How can a nanobody cover exposed aromatic and aliphatic side chains while also satisfying the charged and polar groups scattered among them? That is the problem posed by this site on ribosomal silencing factor RsfS from a Planctomycetota bacterium. Every structure here is computed, and every change in binding is a prediction rather than a measurement.

Target sequence: MPDETPEPRRLNCSSRQLALYAAARMLDKGGEDVAVLALVPGTRIFDYIVLASGRSERQTTTLAAEVYHFCKRHQIPHRPVEGAQGWRVVDCFDVVVHAFTEEQRAYYDLDHLWSDAETLDLARELPLLPPVDDDEDTAG

Starting nanobody: EVQLVESGGGLVQAGGSLRLFCAASGFTLGNRAVAWLRQAPGKRREWVALIIGEGIAYYADSVKDRFTISRDNAKNTVSLQMNSLKPEDTAIYFCARNSKDIGLLWGQGTQVTVSS

Co-folded model of the target and the binder:
Amino acid sequence: MPDETPEPRRLNCSSRQLALYAAARMLDKGGEDVAVLALVPGTRIFDYIVLASGRSERQTTTLAAEVYHFCKRHQIPHRPVEGAQGWRVVDCFDVVVHAFTEEQRAYYDLDHLWSDAETLDLARELPLLPPVDDDEDTAG
Amino acid sequence: EVQLVESGGGLVQAGGSLRLFCAASGFTLGNRAVAWLRQAPGKRREWVALIIGEGIAYYADSVKDRFTISRDNAKNTVSLQMNSLKPEDTAIYFCARNSKDIGLLWGQGTQVTVSS
């Protein structure tokens, strides 16, 4: 009957923190040219877009899976992974994560669509993220 | 010669519908990202809808469930179906694409006016 009693704990993070966690996870899995863009406030379609390149189609799948499993483990709302060969999308509603091969990233060119977005300084912001308890991190 | 041209705007009563079209000439849209934006008098330009790939679409909260973005690659167009229009939807509507090779492309826009 209730498999969720008591109510499962979920990660309490802002959309900005979620975008940064996703970026960190993809960097840890070898993602390249990882960027987080904050869209201008107002009527907007989502708050943050996270972009990363994988060296191969298989790595793009790995990058997206890492973010998907992070969301699932921490009960962050998300949709199933979408996309096409060499391009994967994890839609976390306020944060949308894209992993591409370099060829597909150039083809879709989402980087430049957001010319008025703030690009987050990952070198400054990632070290400030609160640590997240993850059972697989302790397997060392 | 490379350009986007918006069409389909006009005057419509509240509750009505319009379909906007974004036609590319001088280049092929393909499955590249294309956005619709709008700007009302005295307000900032705002994002309305985005289509990526064959049909992955995103919408501003204010238009969700009323507007539908779609693409027709055979006609090299992207369209915006706008239903249940409100006076607040009155604006000039632009389609936009930005790419490293071509730069930022906007059409001249098409006016949508929704009367009460």
């Amino acid at each position: 009957m209730p498999d969720e009693t008591p109510e499962p704990r979920r990660l309490n993070c802002s959309s900005r923190q979620l975008a940064l966690y996703a970026a960190a996870r993809m960097l840890d899995k070898g993602g390249e040219d990882v960027a987080v863009l904050a869209l201008v406030p107002g009527t907007r379609i989502f708050d943050y877009i996270v972009l990363a390149s994988g060296r191969s189609e298989r790595q793009t799948t790995t990058l997206a899976a890492e973010v998907y499993h992070f969301c699932k483990r921490h009960q962050i709302p998300h949709r199933p992974v979408e996309g096409a060969q060499g391009w994967r999308v994890v839609d976390c509603f306020d944060v949308v994560v894209h992993a591409f091969t370099e060829e597909q990233r150039a083809y879709y060119d989402l980087d430049h669509l957001w010319s008025d977005a703030e690009t987050l300084d990952l070198a400054r912001e990632l070290p400030l993220l609160p640590p997240v308890d993850d059972d697989e991190d302790t397997a060392g | 010669e490379v350009q986007l041209v918006e069409s389909g705007g006009g005057l419509v009563q509240a509750g009505g519908s319009l379909r906007l079209f974004c036609a590319a000439s001088g280049f092929t849209l393909g499955n590249r990202a294309v956005a619709w934006l709008r700007q009302a008098p005295g307000k900032r330009r705002e994002w309305v809808a985005l289509i990526i790939g064959e049909g992955i679409a995103y919408y501003a909260d204010s238009v969700k469930d009323r507007f539908t973005i779609s693409r027709d690659n055979a006609k090299n167009t992207v369209s915006l179906q706008m239903n249940s229009l409100k006076p607040e939807d009155t604006a000039i509507y632009f389609c936009a694409r930005n790419s490293k090779d071509i730069g930022l492309l906007w059409g001249q826009g098409t006016q949508v006016t929704v009367s009460s």

Residues are numbered sequentially along each chain, not by an antibody scheme. In the starting model, the binder's CDR1 meets target Y107, CDR2 covers a hydrophobic stretch including target F46 and W87, and CDR3 lies against target H112 and L113. Framework W47 rests on target L113 and W114. All mutations are in the binder, and each variant is built on and compared with the running best, initially this starting design.

Q: What happens with R32Y in CDR1 and N98H in CDR3?

A: The variant ranks worse. Binder R32 originally lies against target Y107, and binder N98 against target H112 and L113. Both replacements bring in rings that may fit these places poorly, but the complex cannot be modelled reliably and neither mutation can be singled out.

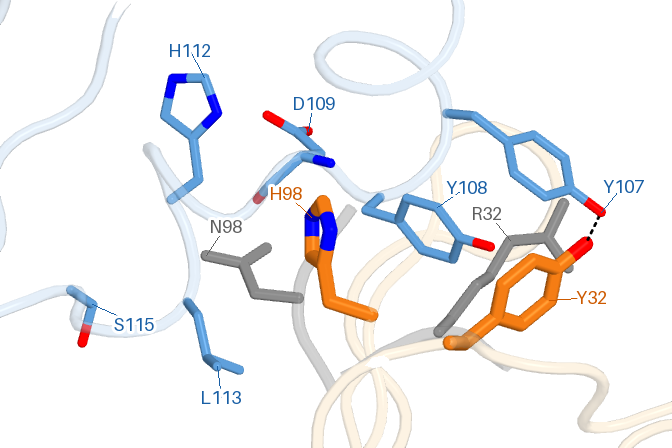
N98H and R32Y near target Y107, H112 and L113, with old side chains in gray, new ones in orange and target residues in blue. Each close-up shows one of several predicted models, with close polar atoms joined by dashes; the text goes by what most predictions agree on, which may be fewer bonds.

Q: How does R32Y fare alongside I56P in CDR2 and S99L in CDR3?

A: Predicted binding is reduced. Binder I56 normally rests on target E82 and W87, while binder S99 only grazes target D109. Proline restricts the backbone, and leucine offers an acid no polar partner. Either could add to any cost of R32Y, though the new contacts are unknown.

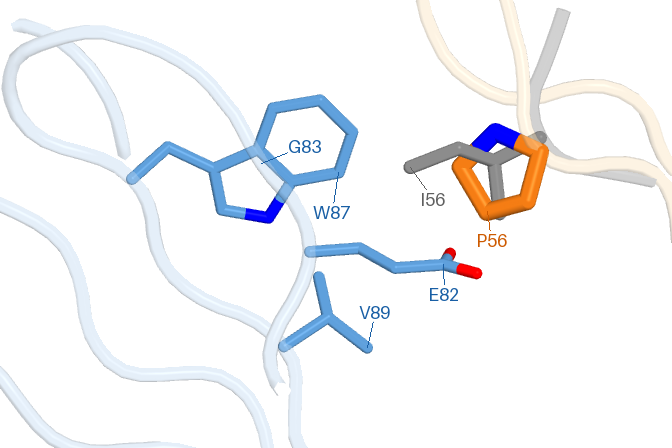
I56P near target E82 and W87, with the variant laid onto the earlier design's pose.

Q: What do G53A and Y58K in CDR2 do together with K100I in CDR3?

A: Predicted affinity decreases, and no dependable arrangement emerges. Binder G53 sits at the fringe of target W87 and Y108, and binder K100 at the fringe of target D109. Binder Y58 covers target F46 and V96, so trading its ring for a charged chain is one plausible cause among the three.

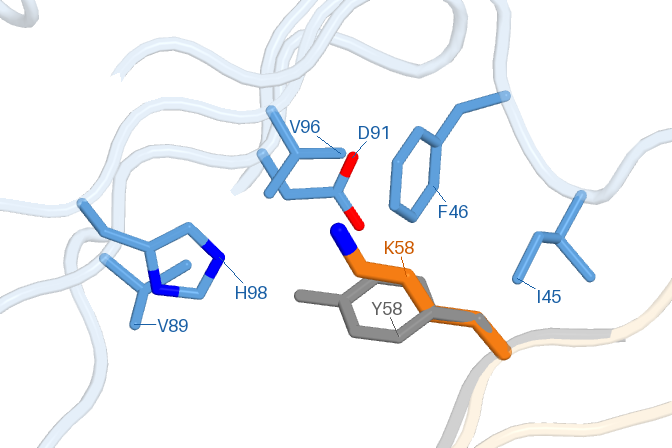
Y58K near target F46, D91 and V96, with the variant laid onto the earlier design's pose.

Q: What about tyrosine at two positions, R32Y and N98Y?

A: The predicted effect is negative. Tyrosine is far bulkier than the asparagine beside target H112 and L113, and it lacks the charge and flexibility of the arginine beside target Y107. With the binder's placement uncertain and R32Y present again, the cost of N98Y itself stays unknown.

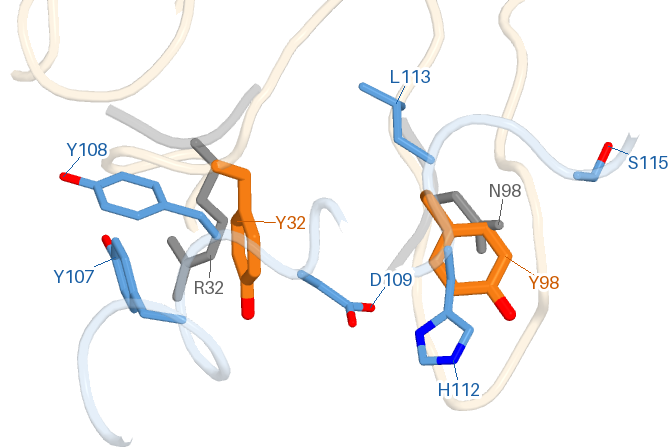
N98Y and R32Y near target Y107, H112 and L113.

Q: How does the design respond to Y59I in CDR2 with K100H?

A: It ranks worse. The original residues make only glancing contact, binder Y59 with target I45 and binder K100 with target D109. The variant yields no trustworthy model, and such light contacts do not explain why.

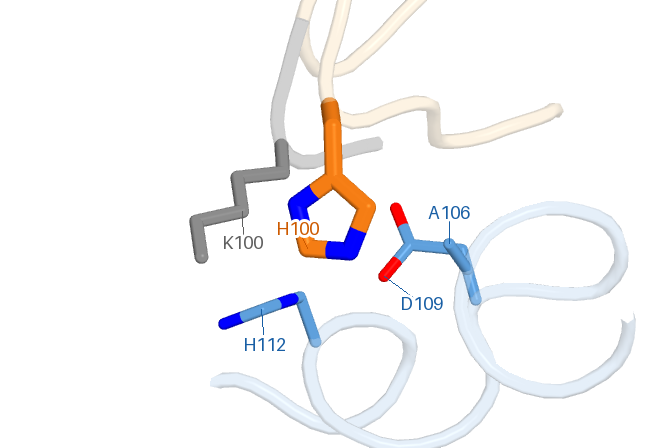
K100H near target A106, D109 and H112.

Q: What comes of combining Y58K, Y59F and K100R?

A: Predicted binding is reduced. Y59F keeps a ring and K100R keeps a positive charge, whereas Y58K takes the aromatic cover off target F46 and V96. That makes Y58K the likeliest suspect on chemical grounds, although no reliable complex is available to check.

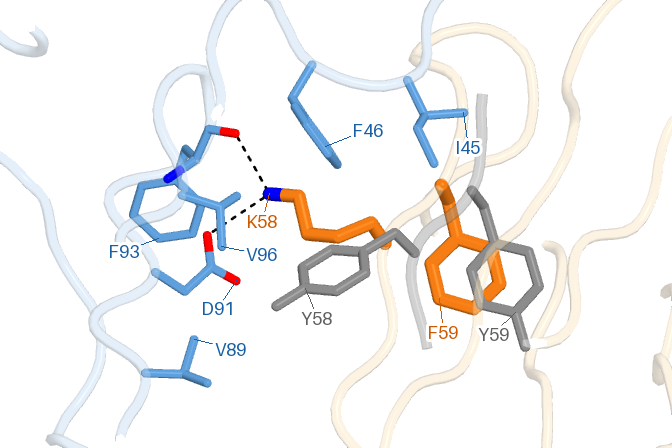
Y58K and Y59F near target I45, F46, D91 and V96.

Q: What is the effect of I52S in CDR2 with S99R?

A: Predicted affinity decreases. Binder I52 nestles among target W87, Y108 and L110, a hydrophobic cluster that a small polar serine would probably fill poorly. S99R also adds a long cation near target D109, but the model is too uncertain to show whether they pair.

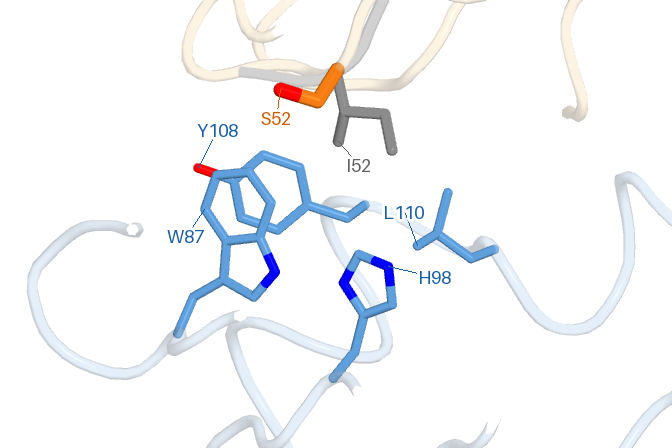
I52S near target W87, Y108 and L110, with the variant laid onto the earlier design's pose.

Q: What does K100H do by itself?

A: It ranks worse, with no well-defined complex, so this mutation could account for the earlier result with Y59I. Histidine is shorter than lysine and mostly uncharged, which might weaken an attraction to target D109. The lysine's faint contact is thin evidence for that idea.

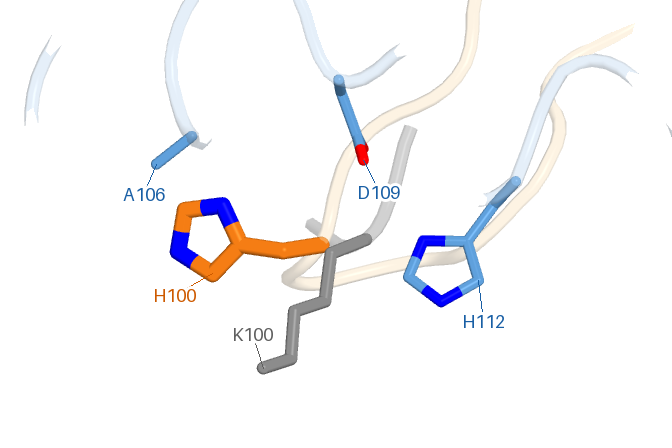
K100H near target A106, D109 and H112.

Q: And N98T by itself?

A: Predicted binding is improved, and this variant becomes the running best. Binder T98 keeps the asparagine's contacts with target H112 and L113, and now also touches and hydrogen bonds to target D109. A hydroxyl on a short side chain seems well placed to serve that acid. Nearby, binder L50 gains contact with target L113.

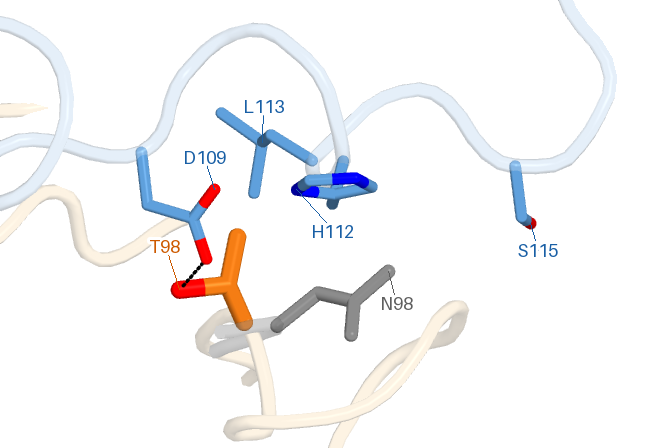
N98T near target D109, H112 and L113.

Q: With T98 in place, what follows from N31M in CDR1 and I102P in CDR3?

A: Predicted affinity decreases sharply, and the binder has no credible placement. Binder N31 had hydrogen bonded to target Y107 through its backbone, which methionine could in principle still do. Binder I102 had no steady contact, but proline might reshape CDR3. The contacts do not settle the cause.

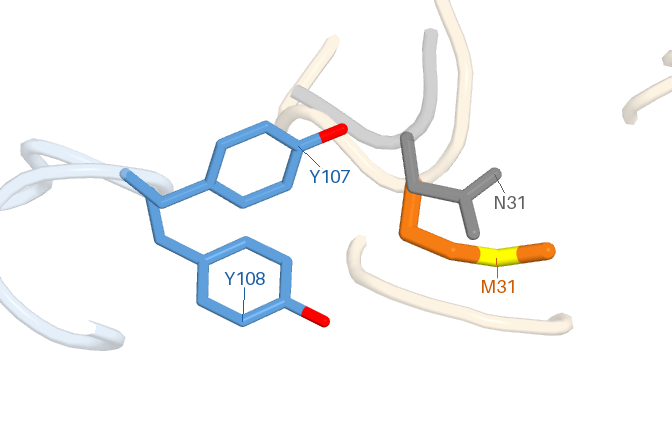
N31M near target Y107 and Y108.

Q: What happens when CDR1 takes G30D and N31D?

A: The variant ranks better, and both mutations join the running best. Binder D31 lies against target Y107 and Y108 and hydrogen bonds to both, where asparagine had a backbone bond to Y107 alone. Carboxylates are good acceptors for tyrosine hydroxyls. Binder D30, like the glycine, only skims target Y107, so D31 is the likelier contributor, though it is not tested alone.

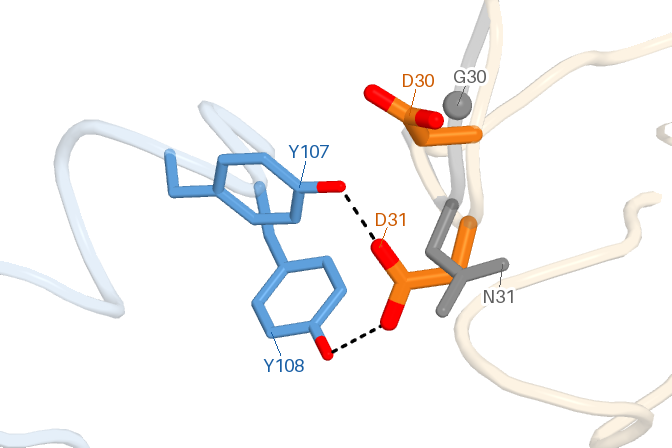
N31D and G30D near target Y107 and Y108.

Q: How do G55T, I56V and Y59F, all in CDR2, fare?

A: The predicted effect is positive, and all three are carried forward. Binder V56 touches target E82 and W87, whereas the isoleucine in the preceding model reached only W87. Binder T55 makes no steady contact, and binder F59 just brushes target R44 and I45.

More changes occur around them: binder Y58 hydrogen bonds to target H98, binder A60 meets target R44, and binder D61 forms a backbone-to-backbone hydrogen bond with that arginine. The loop may be seating better as a whole, and no single mutation can take the credit.

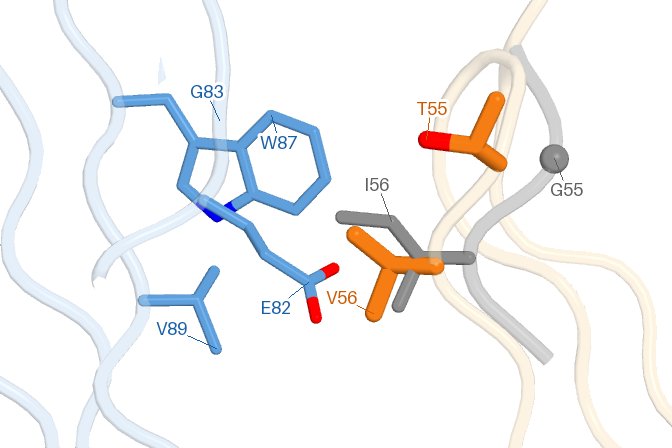
I56V and G55T near target E82, G83 and W87.

Q: What does Y58K do on this background, paired with L29I in CDR1?

A: Predicted binding is reduced. Binder K58 forms a salt bridge with target D91 and still touches target F46, but loses the tyrosine's contact with target V96 and its hydrogen bond to target H98. Binder V56 also leaves target E82, and position 29 loses its light touch on target Y107. The salt bridge apparently cannot repay these losses, perhaps because charged groups give up favorable hydration in order to pair.

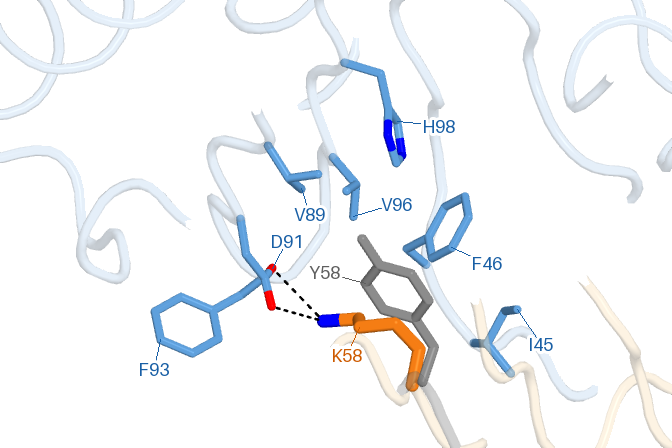
Y58K near target F46, D91, V96 and H98.

Q: What about R32Y with I52V and V56L?

A: This variant ranks far worse and cannot be positioned with confidence. In the running best, binder R32 both lies against target Y107 and hydrogen bonds to its backbone, which tyrosine may not reproduce. I52V trims the side chain facing target W87, Y108 and L110, while V56L enlarges its neighbor on W87. Any of the three could matter.

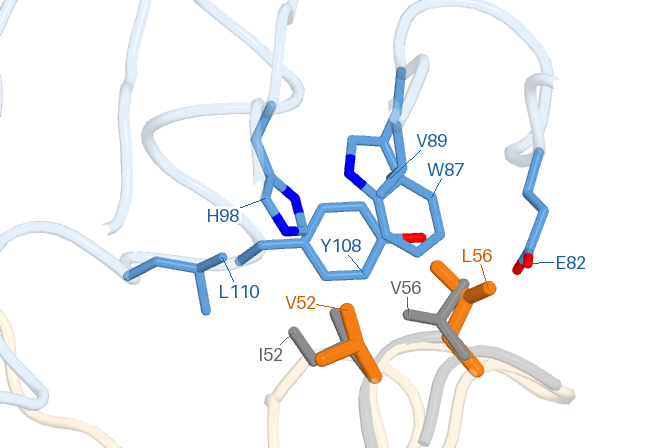
I52V and V56L near target W87, Y108 and L110, with the variant laid onto the earlier design's pose.

Q: What is the result of L29M, R32K and G53L?

A: Predicted affinity decreases greatly. Lysine keeps the charge of binder R32 but lacks the flat guanidinium group that may suit target Y107. Leucine adds bulk where binder G53 skirts target W87 and Y108, and L29M alters a marginal contact with Y107. Without a dependable model, their effects cannot be separated.

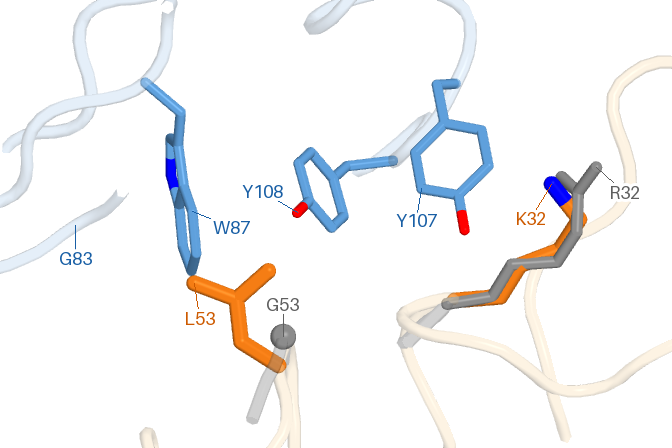
G53L and R32K near target W87, Y107 and Y108, with the variant laid onto the earlier design's pose.

Q: How does CDR3 respond to T98S and S99D?

A: Predicted binding is improved, and the pair enters the running best. By this stage binder T98 touches target D109 and L113 without its earlier hydrogen bond. Binder S98 bonds to both the side chain and backbone of D109 and touches target H112 as well as L113. Shedding the methyl may free the hydroxyl to align. Binder D99 comes lightly against target D109 and H112, where serine had no steady contact, and may contribute too.

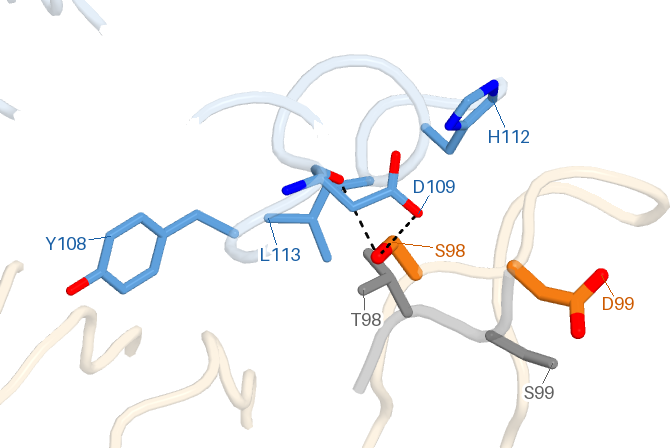
T98S and S99D near target D109, H112 and L113.

Q: What do L29N, Y58A and the CDR3 mutation L104I do together?

A: The predicted effect is strongly negative, and the binding arrangement is unresolved. Alanine can neither cover target F46 and V96 as binder Y58 does nor hydrogen bond to target H98. However, L104I also reshapes a contact with target L113, and L29N makes a residue near target Y107 polar, so the loss may be shared.

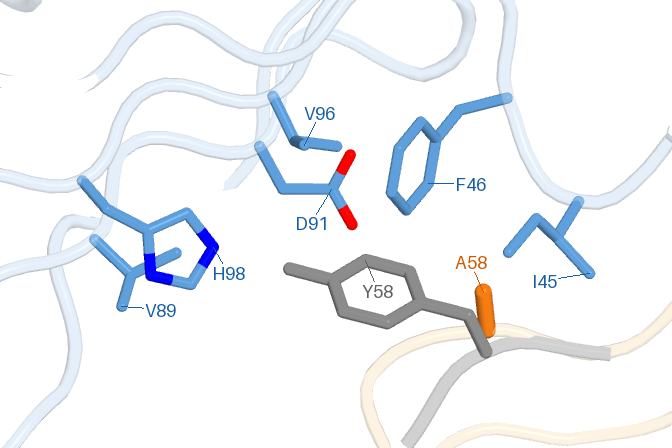
Y58A near target F46, V96 and H98, with the variant laid onto the earlier design's pose.

Q: What does S98M do alone?

A: It ranks far worse, leaving no convincing model of the complex. Methionine has no hydroxyl to replace the serine's hydrogen bonds to target D109, and its length may crowd target H112 and L113. This position seems to favor a small polar side chain, consistent with the results for threonine and serine.

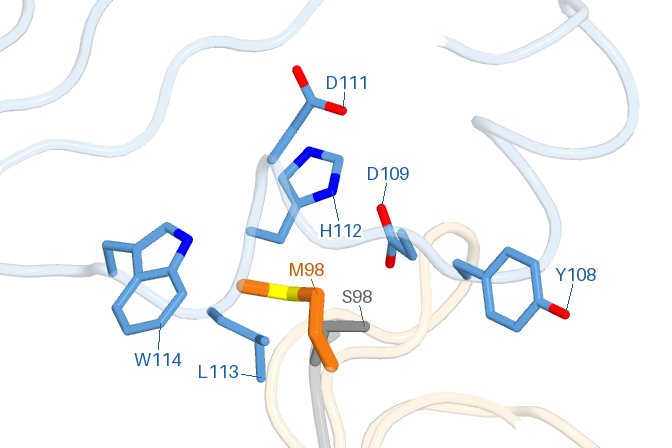
S98M near target D109, H112 and L113.

The best design overall is the one completed by T98S and S99D. It carries G30D, N31D, G55T, I56V, Y59F, N98S and S99D, ranks far better than the start, and has a confidently predicted interface.

Final nanobody: EVQLVESGGGLVQAGGSLRLFCAASGFTLDDRAVAWLRQAPGKRREWVALIIGETVAYFADSVKDRFTISRDNAKNTVSLQMNSLKPEDTAIYFCARSDKDIGLLWGQGTQVTVSS

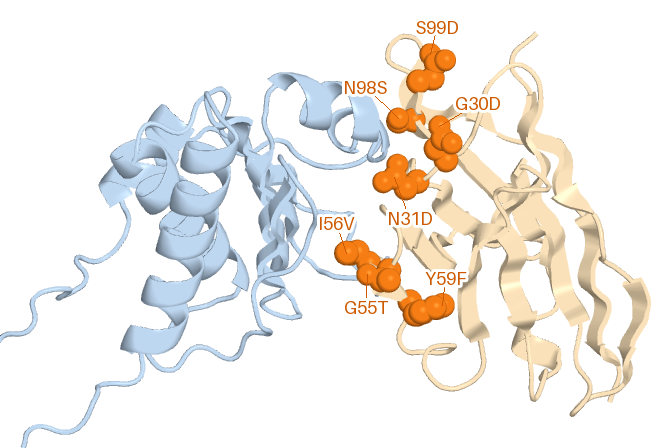
The whole final complex, with the target in pale blue, the binder in pale orange and side chains that differ from the start as orange spheres.

For the target's helical residues, the predictions favor well-placed polar partners. Binder position 98 does best with a small hydroxyl side chain that bonds to target D109 while fitting against H112 and L113. Target Y107 and Y108 suit an aspartate at binder position 31, with binder R32 alongside bonding to the Y107 backbone.

Elsewhere the models favor hydrophobic cover: binder I52 among target W87, Y108 and L110, binder V56 on W87, binder W47 and L50 over target L113 and W114, and binder L104 on L113. Binder Y58 combines both kinds of chemistry, covering target F46 and V96 while bonding to target H98. At the edges, binder K100 rests on target H112, and the backbone of binder D61 pairs with that of target R44.

The clearest substitutions to avoid are methionine at binder position 98 and histidine at 100, each unfavorable in the predictions on its own. Every variant that replaces binder R32, I52, G53 or Y58 also ranks worse, though always with other mutations present. The predictions thus favor keeping those residues, even where a replacement offers a salt bridge to target D91.